# A nanobody interface with a SnoaL-like domain-containing protein

The target was a SnoaL-like domain-containing protein from the Bacteroidota/Chlorobiota group.

Target sequence: MNLPKVVADLVEAQNRFDSVAYANCFSETALVFDEGKTHHGRKEIEHWIADSNERYKATMKPVGFEEKETESLLKAETSGNFEGSPIVLTYHLEIVDELIQSLKITG

Starting nanobody, numbered sequentially along the chain: EVQLVESGGGLVQPGGSLTLSCAASGFTFSIELMAWYRQAPGKKRELVAYITDEGKTNYMKSVKGRFTISRDNAKNSVYLQMNSLRAEDTAVYYCAAVEDGEDDLYWGQGTLVTVSS

Predicted starting complex, target first:
Amino acid sequence: MNLPKVVADLVEAQNRFDSVAYANCFSETALVFDEGKTHHGRKEIEHWIADSNERYKATMKPVGFEEKETESLLKAETSGNFEGSPIVLTYHLEIVDELIQSLKITG
Amino acid sequence: EVQLVESGGGLVQPGGSLTLSCAASGFTFSIELMAWYRQAPGKKRELVAYITDEGKTNYMKSVKGRFTISRDNAKNSVYLQMNSLRAEDTAVYYCAAVEDGEDDLYWGQGTLVTVSS
Repeated sequence: MNLPKVVADLVEAQNRFDSVAYANCFSETALVFDEGKTHHGRKEIEHWIADSNERYKATMKPVGFEEKETESLLKAETSGNFEGSPIVLTYHLEIVDELIQSLKITG
Repeated sequence: EVQLVESGGGLVQPGGSLTLSCAASGFTFSIELMAWYRQAPGKKRELVAYITDEGKTNYMKSVKGRFTISRDNAKNSVYLQMNSLRAEDTAVYYCAAVEDGEDDLYWGQGTLVTVSS
């Protein structure tokens, strides 16, 4: 599968549970939308994913990638400590200047 | 109906200043975050600055120190003071907002800023 470098880096960081490397894939002003909450900027995103990693130990296996005009869609089989695992999730990414400007995850 | 209405765009010389304004209406819940994005011709839309309802601000690196975002919660309005403007700041500027409890942005129609001698 042919992923942009920042997307490949995000997947690798998630699979190592490396919250610092994960957050460094995002721009300084990036926004993460998660279940009605918004995480603003790298520091909040790092804390969000570190907490998520501790709780779920989620890993990603990319199964599809599509670039659209205003966003990129990564579909990944996500496995972890949650009911219904594994599940294919859709990662809605805005990528600007090789950094992620926004992320929204939908099932 | 949710509306975001921008104003303040125009033609300005390099080194000049502009103030952009955006008024929000029609929201059911509080507005968690207001932001300015911009899109130059042939480029992807990029987040320029945001301000939260608690006053936390952040700026893209190329505008830090030159642009200031501020917010008037009583008027549901956000402002972008743009100083020391450069040709590369030429873009359509969009106001955006996140309503509390929502997973998506509401967008204005955009206001054009042209920096040219």

All structures and binding outcomes described here were predicted by computation, and none was measured.

## The CDR loops and the surface around target H40

The first mutant, N58→D + D103→N, was predicted to perform worse against the target than the starting nanobody, which remained the working design. In CDR2, D58 still lay against target T29 but lost the hydrogen bond to the target E28 backbone, plausibly because aspartate lacks asparagine's donor group. In CDR3, N103 left target K104 for target E35. Either replacement could have been responsible.

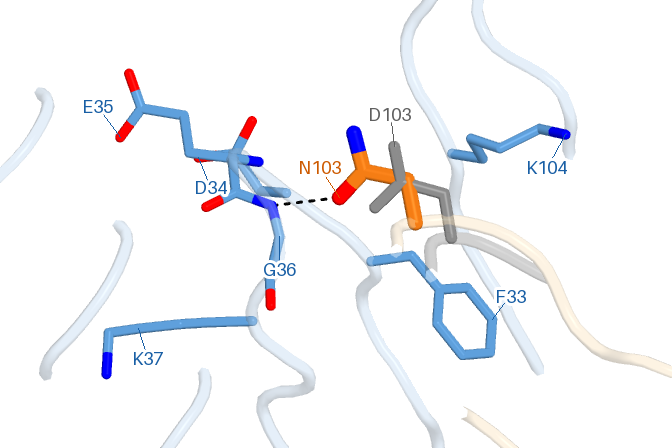
The D103→N site, with the old side chain in gray, the new one in orange and target residues, including E35, G36 and K104, in blue. Throughout, dashed lines are the polar contacts of just the one model drawn; some don't hold up in repeat predictions, and the text doesn't count them.

Swapping in E32→D was expected to leave the nanobody an equally good binder. The shorter carboxylate in CDR1 preserved the hydrogen bond to H40, on a target strand, so either acid appeared adequate in this setting. The replacement was not carried forward.

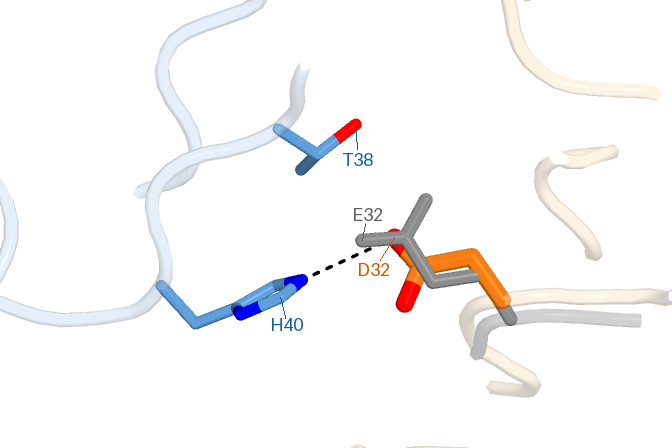
E32→D beside target T38 and H40.

Under E32→L, predicted binding was worse. The leucine side chain could not hydrogen-bond to target H40 and found no lasting contact of its own. Binder K56 and D103 also lost their bonds to the target backbone, suggesting that a polar anchor at position 32 helped to seat the other loops.

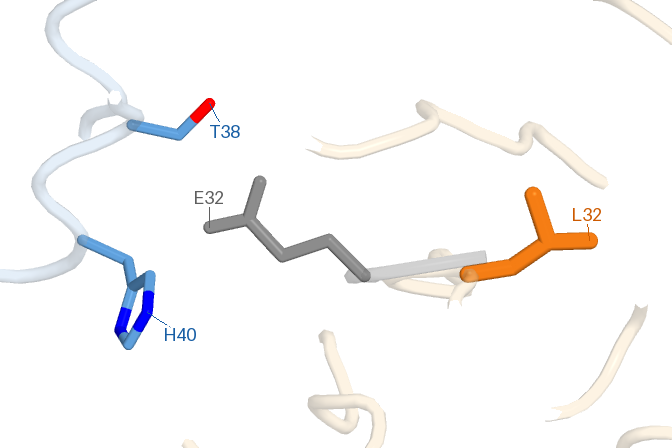
E32→L beside target T38 and H40.

The Y50→R mutant performed far worse than the working design in the predictions. The CDR2 tyrosine had rested against target T29, L31 and H40, whereas the mutant could not be placed reliably on the target. A flexible, charged side chain was probably a poor substitute for a ring on this patch.

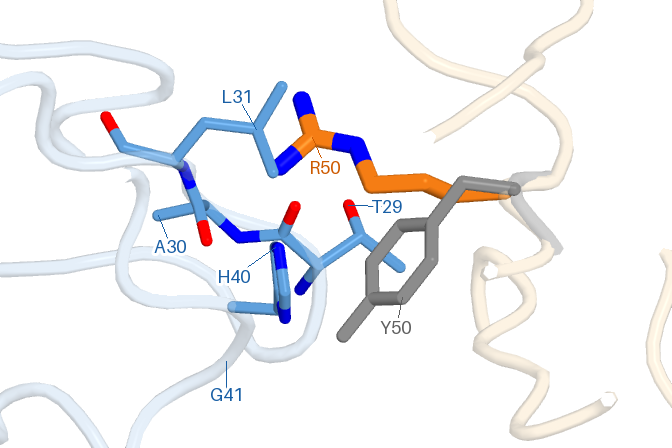
Y50→R laid onto the earlier design's pose, near target T29, L31 and H40.

Introducing E32→H + Y50→F was predicted to give a much weaker binder. Both original residues had touched target H40, and the pair of replacements removed a negative charge and a hydroxyl together. No dependable bound arrangement emerged, so the loss could not be assigned to either.

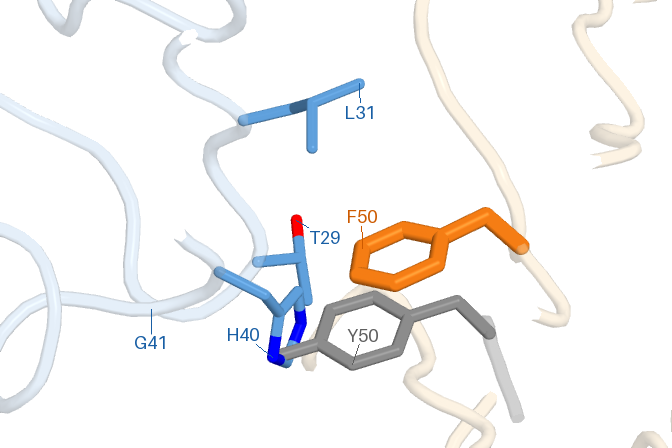
The Y50→F replacement among target T29, L31, H40 and G41.

## CDR3 and target F33

With D103→V, modelled binding was worse. Aspartate had hydrogen-bonded to the backbone of target G36 and lain against target K104, while valine merely rested on that glycine. A nonpolar side chain seemed ill suited to a site bordered by backbone groups and a lysine.

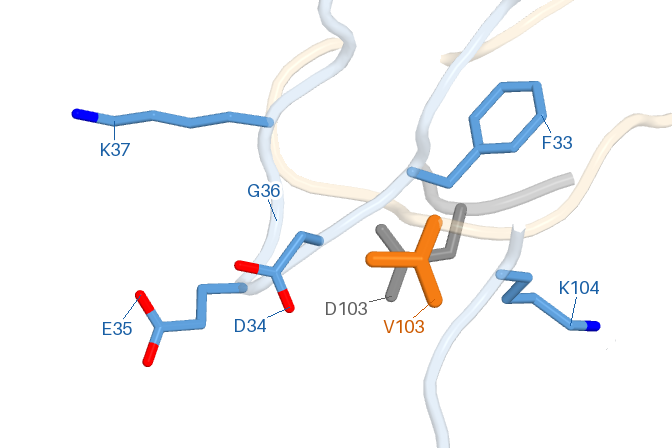
D103→V with target residues F33 to K37 and K104.

The V98→L + D100→E mutant was predicted to outperform the working design and took its place. V98 had touched target F33, and the longer leucine reached target T38 as well, while position 100 made no persistent contact before or after. Elsewhere, binder E32, K44 and L47 gained packing against target H40, V96 and T29, respectively, although D103 lost its bond to target G36 and L105 left target F33. Fuller hydrophobic coverage by leucine was the likelier explanation, but neither replacement was tested alone.

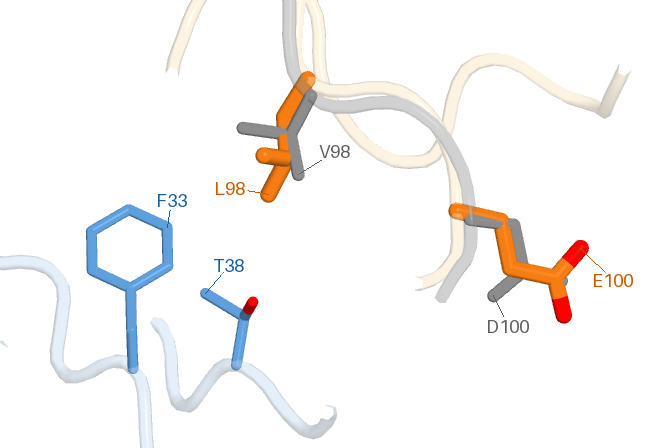
V98→L + D100→E with target F33 and T38.

## CDR1 against target H40

Swapping L33→S into this new working design was expected to weaken binding greatly. The leucine had lain against target H40, and with serine no convincing complex was obtained. The small polar side chain presumably left the histidine ring poorly covered.

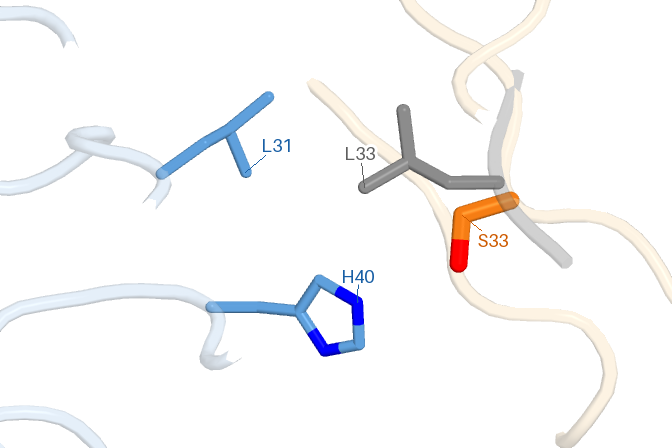
L33→S laid onto the earlier design's pose, beside target L31 and H40.

Under L33→T, computed binding was also far worse, again without a well-defined complex. Threonine offers a methyl group that serine lacks, but it is still short and polar. Contact with target H40 appeared to need leucine's reach, its hydrophobicity or both.

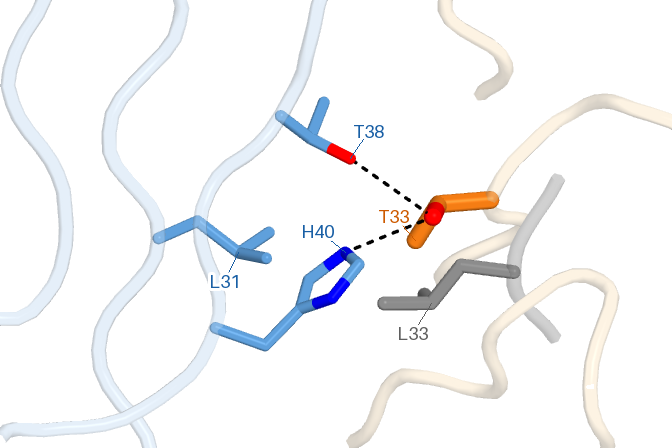
L33→T near target L31, T38 and H40.

## CDR3 and CDR2 along the target strands

Against the target, the D103→W mutant was predicted to perform far worse. In the working design, D103 now packed against target F33 and K104, holding the lysine through a salt bridge and a backbone hydrogen bond. The mutant had no trustworthy placement, perhaps because tryptophan removed the charge and added considerable bulk.

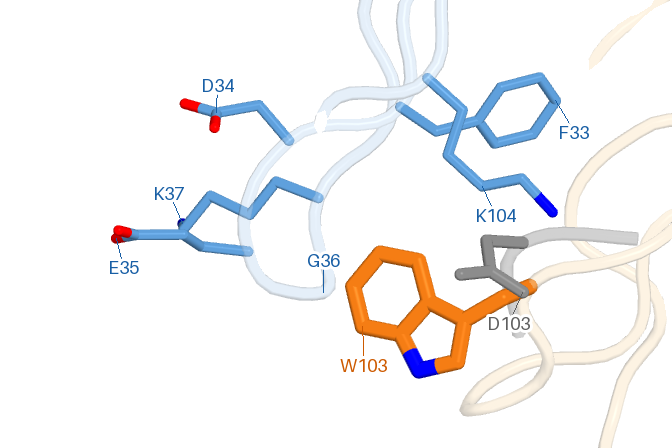
D103→W laid onto the earlier design's pose, near target F33, G36 and K104.

Introducing L98→Q + E102→H left a much weaker predicted binder. Q98 stayed on target F33 but exchanged packing against target T38 for a hydrogen bond, and position 102 only grazed the target in either form. Among other shifts, binder E32 lost its bond to target H40, and L105 replaced D103 against target F33. A polar amide may have suited this surface less than leucine, although the charge lost at 102 could also have mattered.

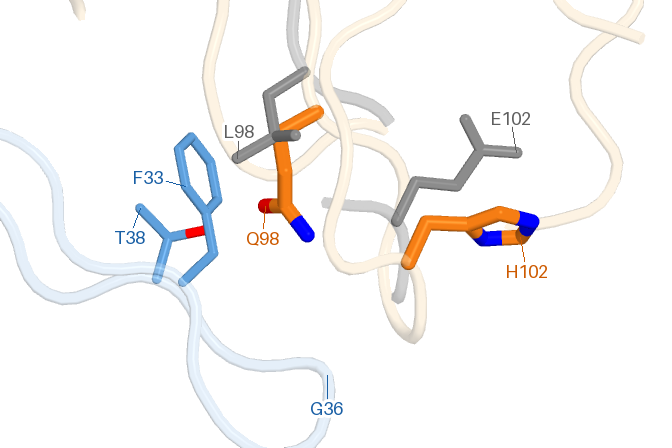
L98→Q + E102→H with target F33, G36 and T38.

Under Y50→E, predicted binding was far worse. The tyrosine had by now been packing against target T29 and H40 and hydrogen-bonding to the backbone of target H40 and G41, whereas glutamate yielded no reliable complex. Since charges of both signs had fared badly here, the site seemed to prefer a neutral ring.

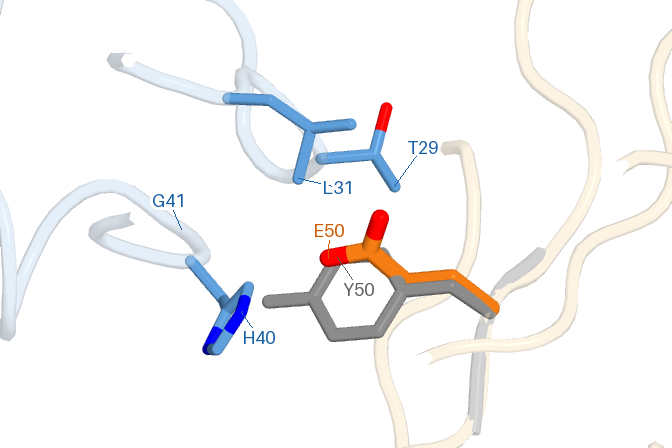
Y50→E laid onto the earlier design's pose, among target T29, L31, H40 and G41.

The G101→P + D103→E mutant was computed to perform worse than the working design. Proline, like glycine, only brushed target G36. E103 kept the charge and the contact with target F33, but bonded to the target G36 backbone and no longer engaged target K104. The longer acid may have fitted the lysine poorly, or proline may have constrained the loop.

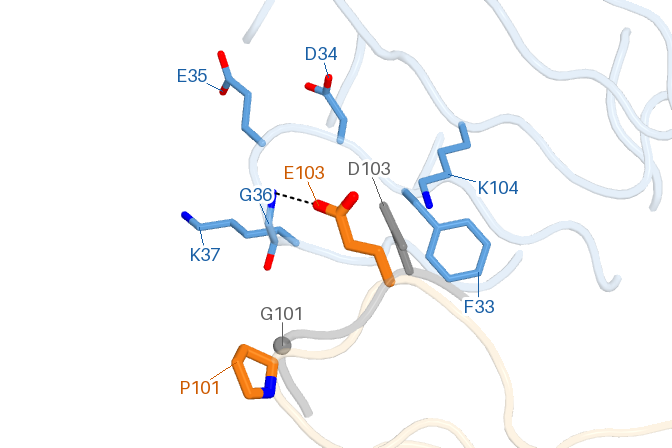
G101→P + D103→E near target F33, G36 and K104.

## CDR2 and CDR1 between target T29 and E44

Swapping in Y50→F alone was predicted to give a stronger binder, which became the working design. Phenylalanine gave up the hydrogen bonds to the target backbone but packed against target L31 and G41 in addition to T29 and H40. Binder L47 gained a backbone hydrogen bond to target T29 as N58 lost contact with it, and K56 settled against target E44.

Removing the hydroxyl apparently let the ring sit more snugly. The earlier result for E32→H + Y50→F therefore probably reflected the histidine or the different CDR3 background.

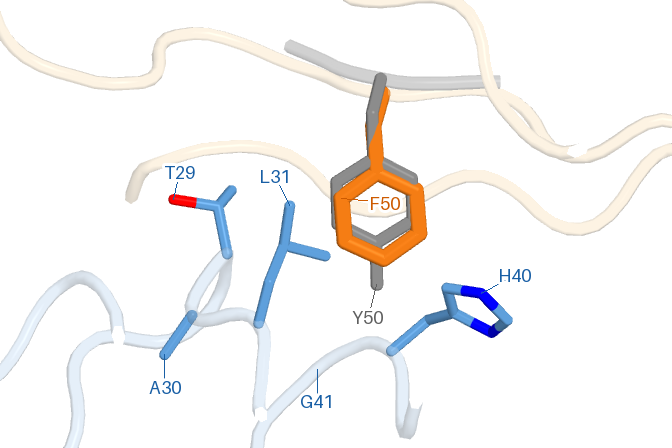
Y50→F with target T29, A30, L31, H40 and G41.

Under F50→Y + K56→Y, modelled binding was far worse, and the bound arrangement became uncertain. Besides undoing the preceding gain, this mutant removed a lysine that had bonded to the target H40 backbone and formed a salt bridge with E44 on a target helix. Tyrosine could not supply that charge, which probably added to the loss.

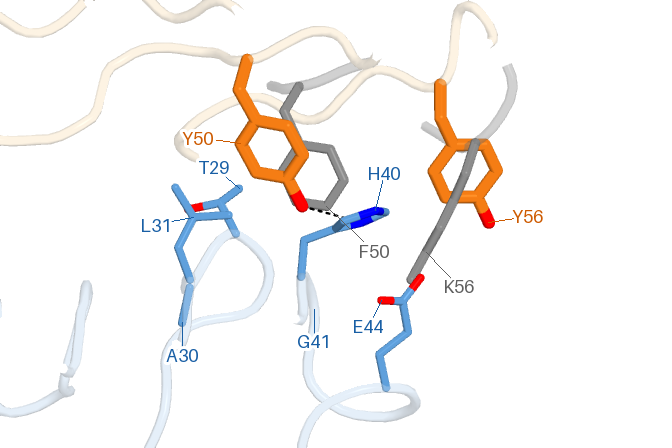
F50→Y + K56→Y near target L31, H40 and E44.

The L33→Y + K56→N mutant was predicted to perform far worse than the working design. Both original residues had engaged target H40, and no credible complex remained without them. Tyrosine may have crowded the histidine, and asparagine could not form a salt bridge with target E44, but these effects were not separated.

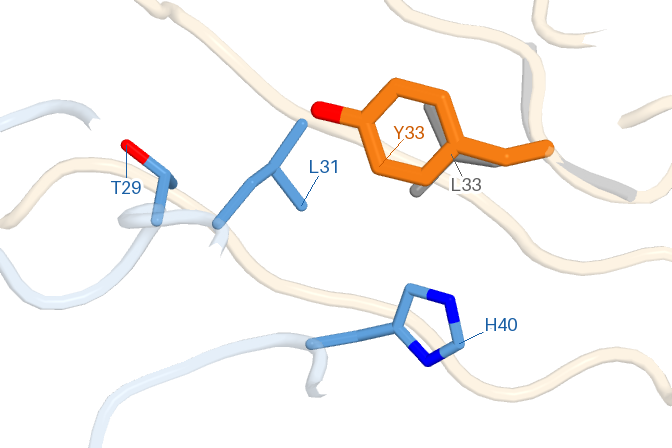
The L33→Y replacement laid onto the earlier design's pose, near target T29, L31 and H40.

## Acidic residues facing target H40 and K104

Introducing E32→D into this working design was expected to leave a weaker binder. Aspartate retained the hydrogen bond to target H40 but not the packing that glutamate had acquired, and binder K56 lost its packing against target E44. A replacement that had been neutral in the starting nanobody thus carried a cost, plausibly because glutamate's extra length was now in use.

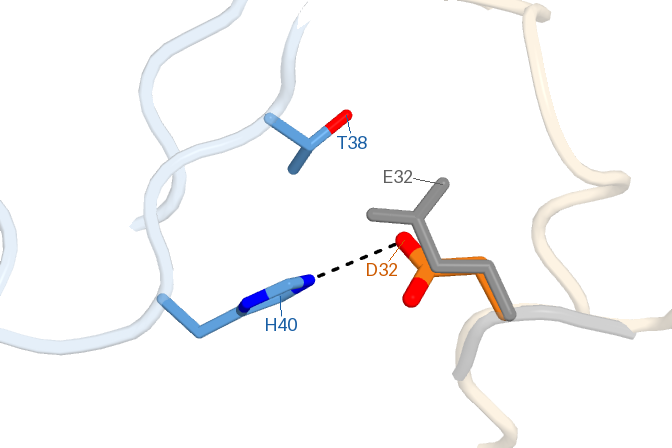
E32→D next to target T38 and H40.

Under D103→N alone, predicted binding was worse. Asparagine kept the contact with target F33 and the backbone hydrogen bond to target K104, but lost the salt bridge and packing with that lysine. Binder K56 again ceased to pack against target E44. As the amide is nearly the same size as the acid, the comparison pointed to charge.

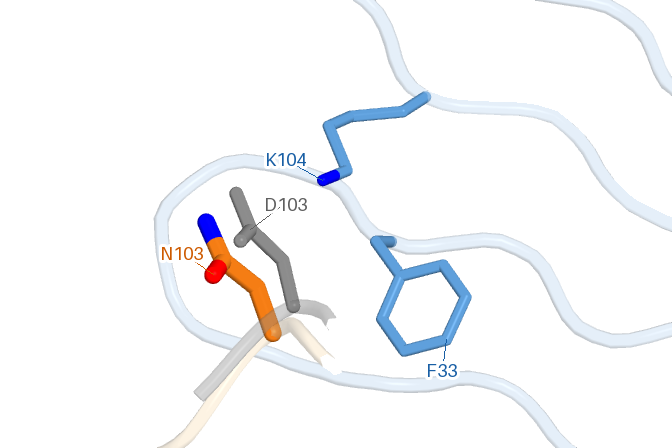
D103→N beside target F33 and K104.

## The interface as a whole

The best design carried Y50→F + V98→L + D100→E and was predicted to bind far better than the starting nanobody, with a confidently modelled interface.

Final sequence: EVQLVESGGGLVQPGGSLTLSCAASGFTFSIELMAWYRQAPGKKRELVAFITDEGKTNYMKSVKGRFTISRDNAKNSVYLQMNSLRAEDTAVYYCAALEEGEDDLYWGQGTLVTVSS

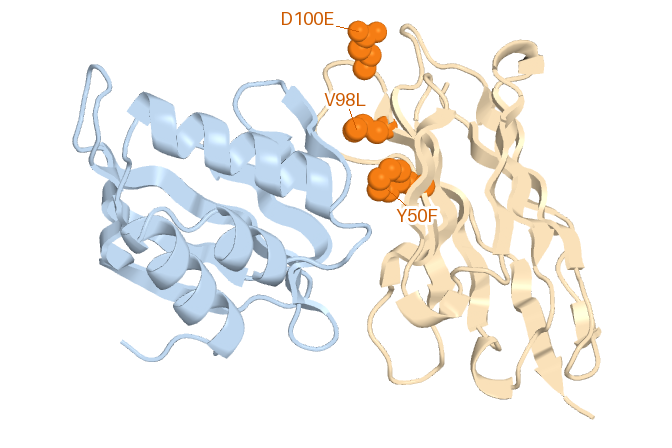
The final complex, with the target in pale blue, the binder in pale orange and the side chains changed by Y50→F + V98→L + D100→E as orange spheres.

The predictions favored a binder that surrounded target H40, using glutamate at 32, leucine at 33, phenylalanine at 50 and lysine at 56, the last also pairing with target E44. In CDR3 they favored leucine at 98 over target F33 and T38, and aspartate at 103 against target K104. The evidence for positions 56 and 98 came only from paired replacements.

Several supporting contacts were never varied. Binder T52 touched target H40, N58 bonded to the target E28 backbone, and D104 formed a salt bridge with target K104. Framework residues K44, R45 and L47 extended the interface across target T29, L31, I95, V96 and Q101, while binder E46 remained near the like charge of target D97.

The predictions disfavored a charge at binder position 50, small polar residues at 33, leucine or a shortened acid at 32 (the latter only in the improved design), and every tested departure from aspartate at 103. Overall, they favored close nonpolar packing on the target strands, flanked by charged side chains of the appropriate sign and length.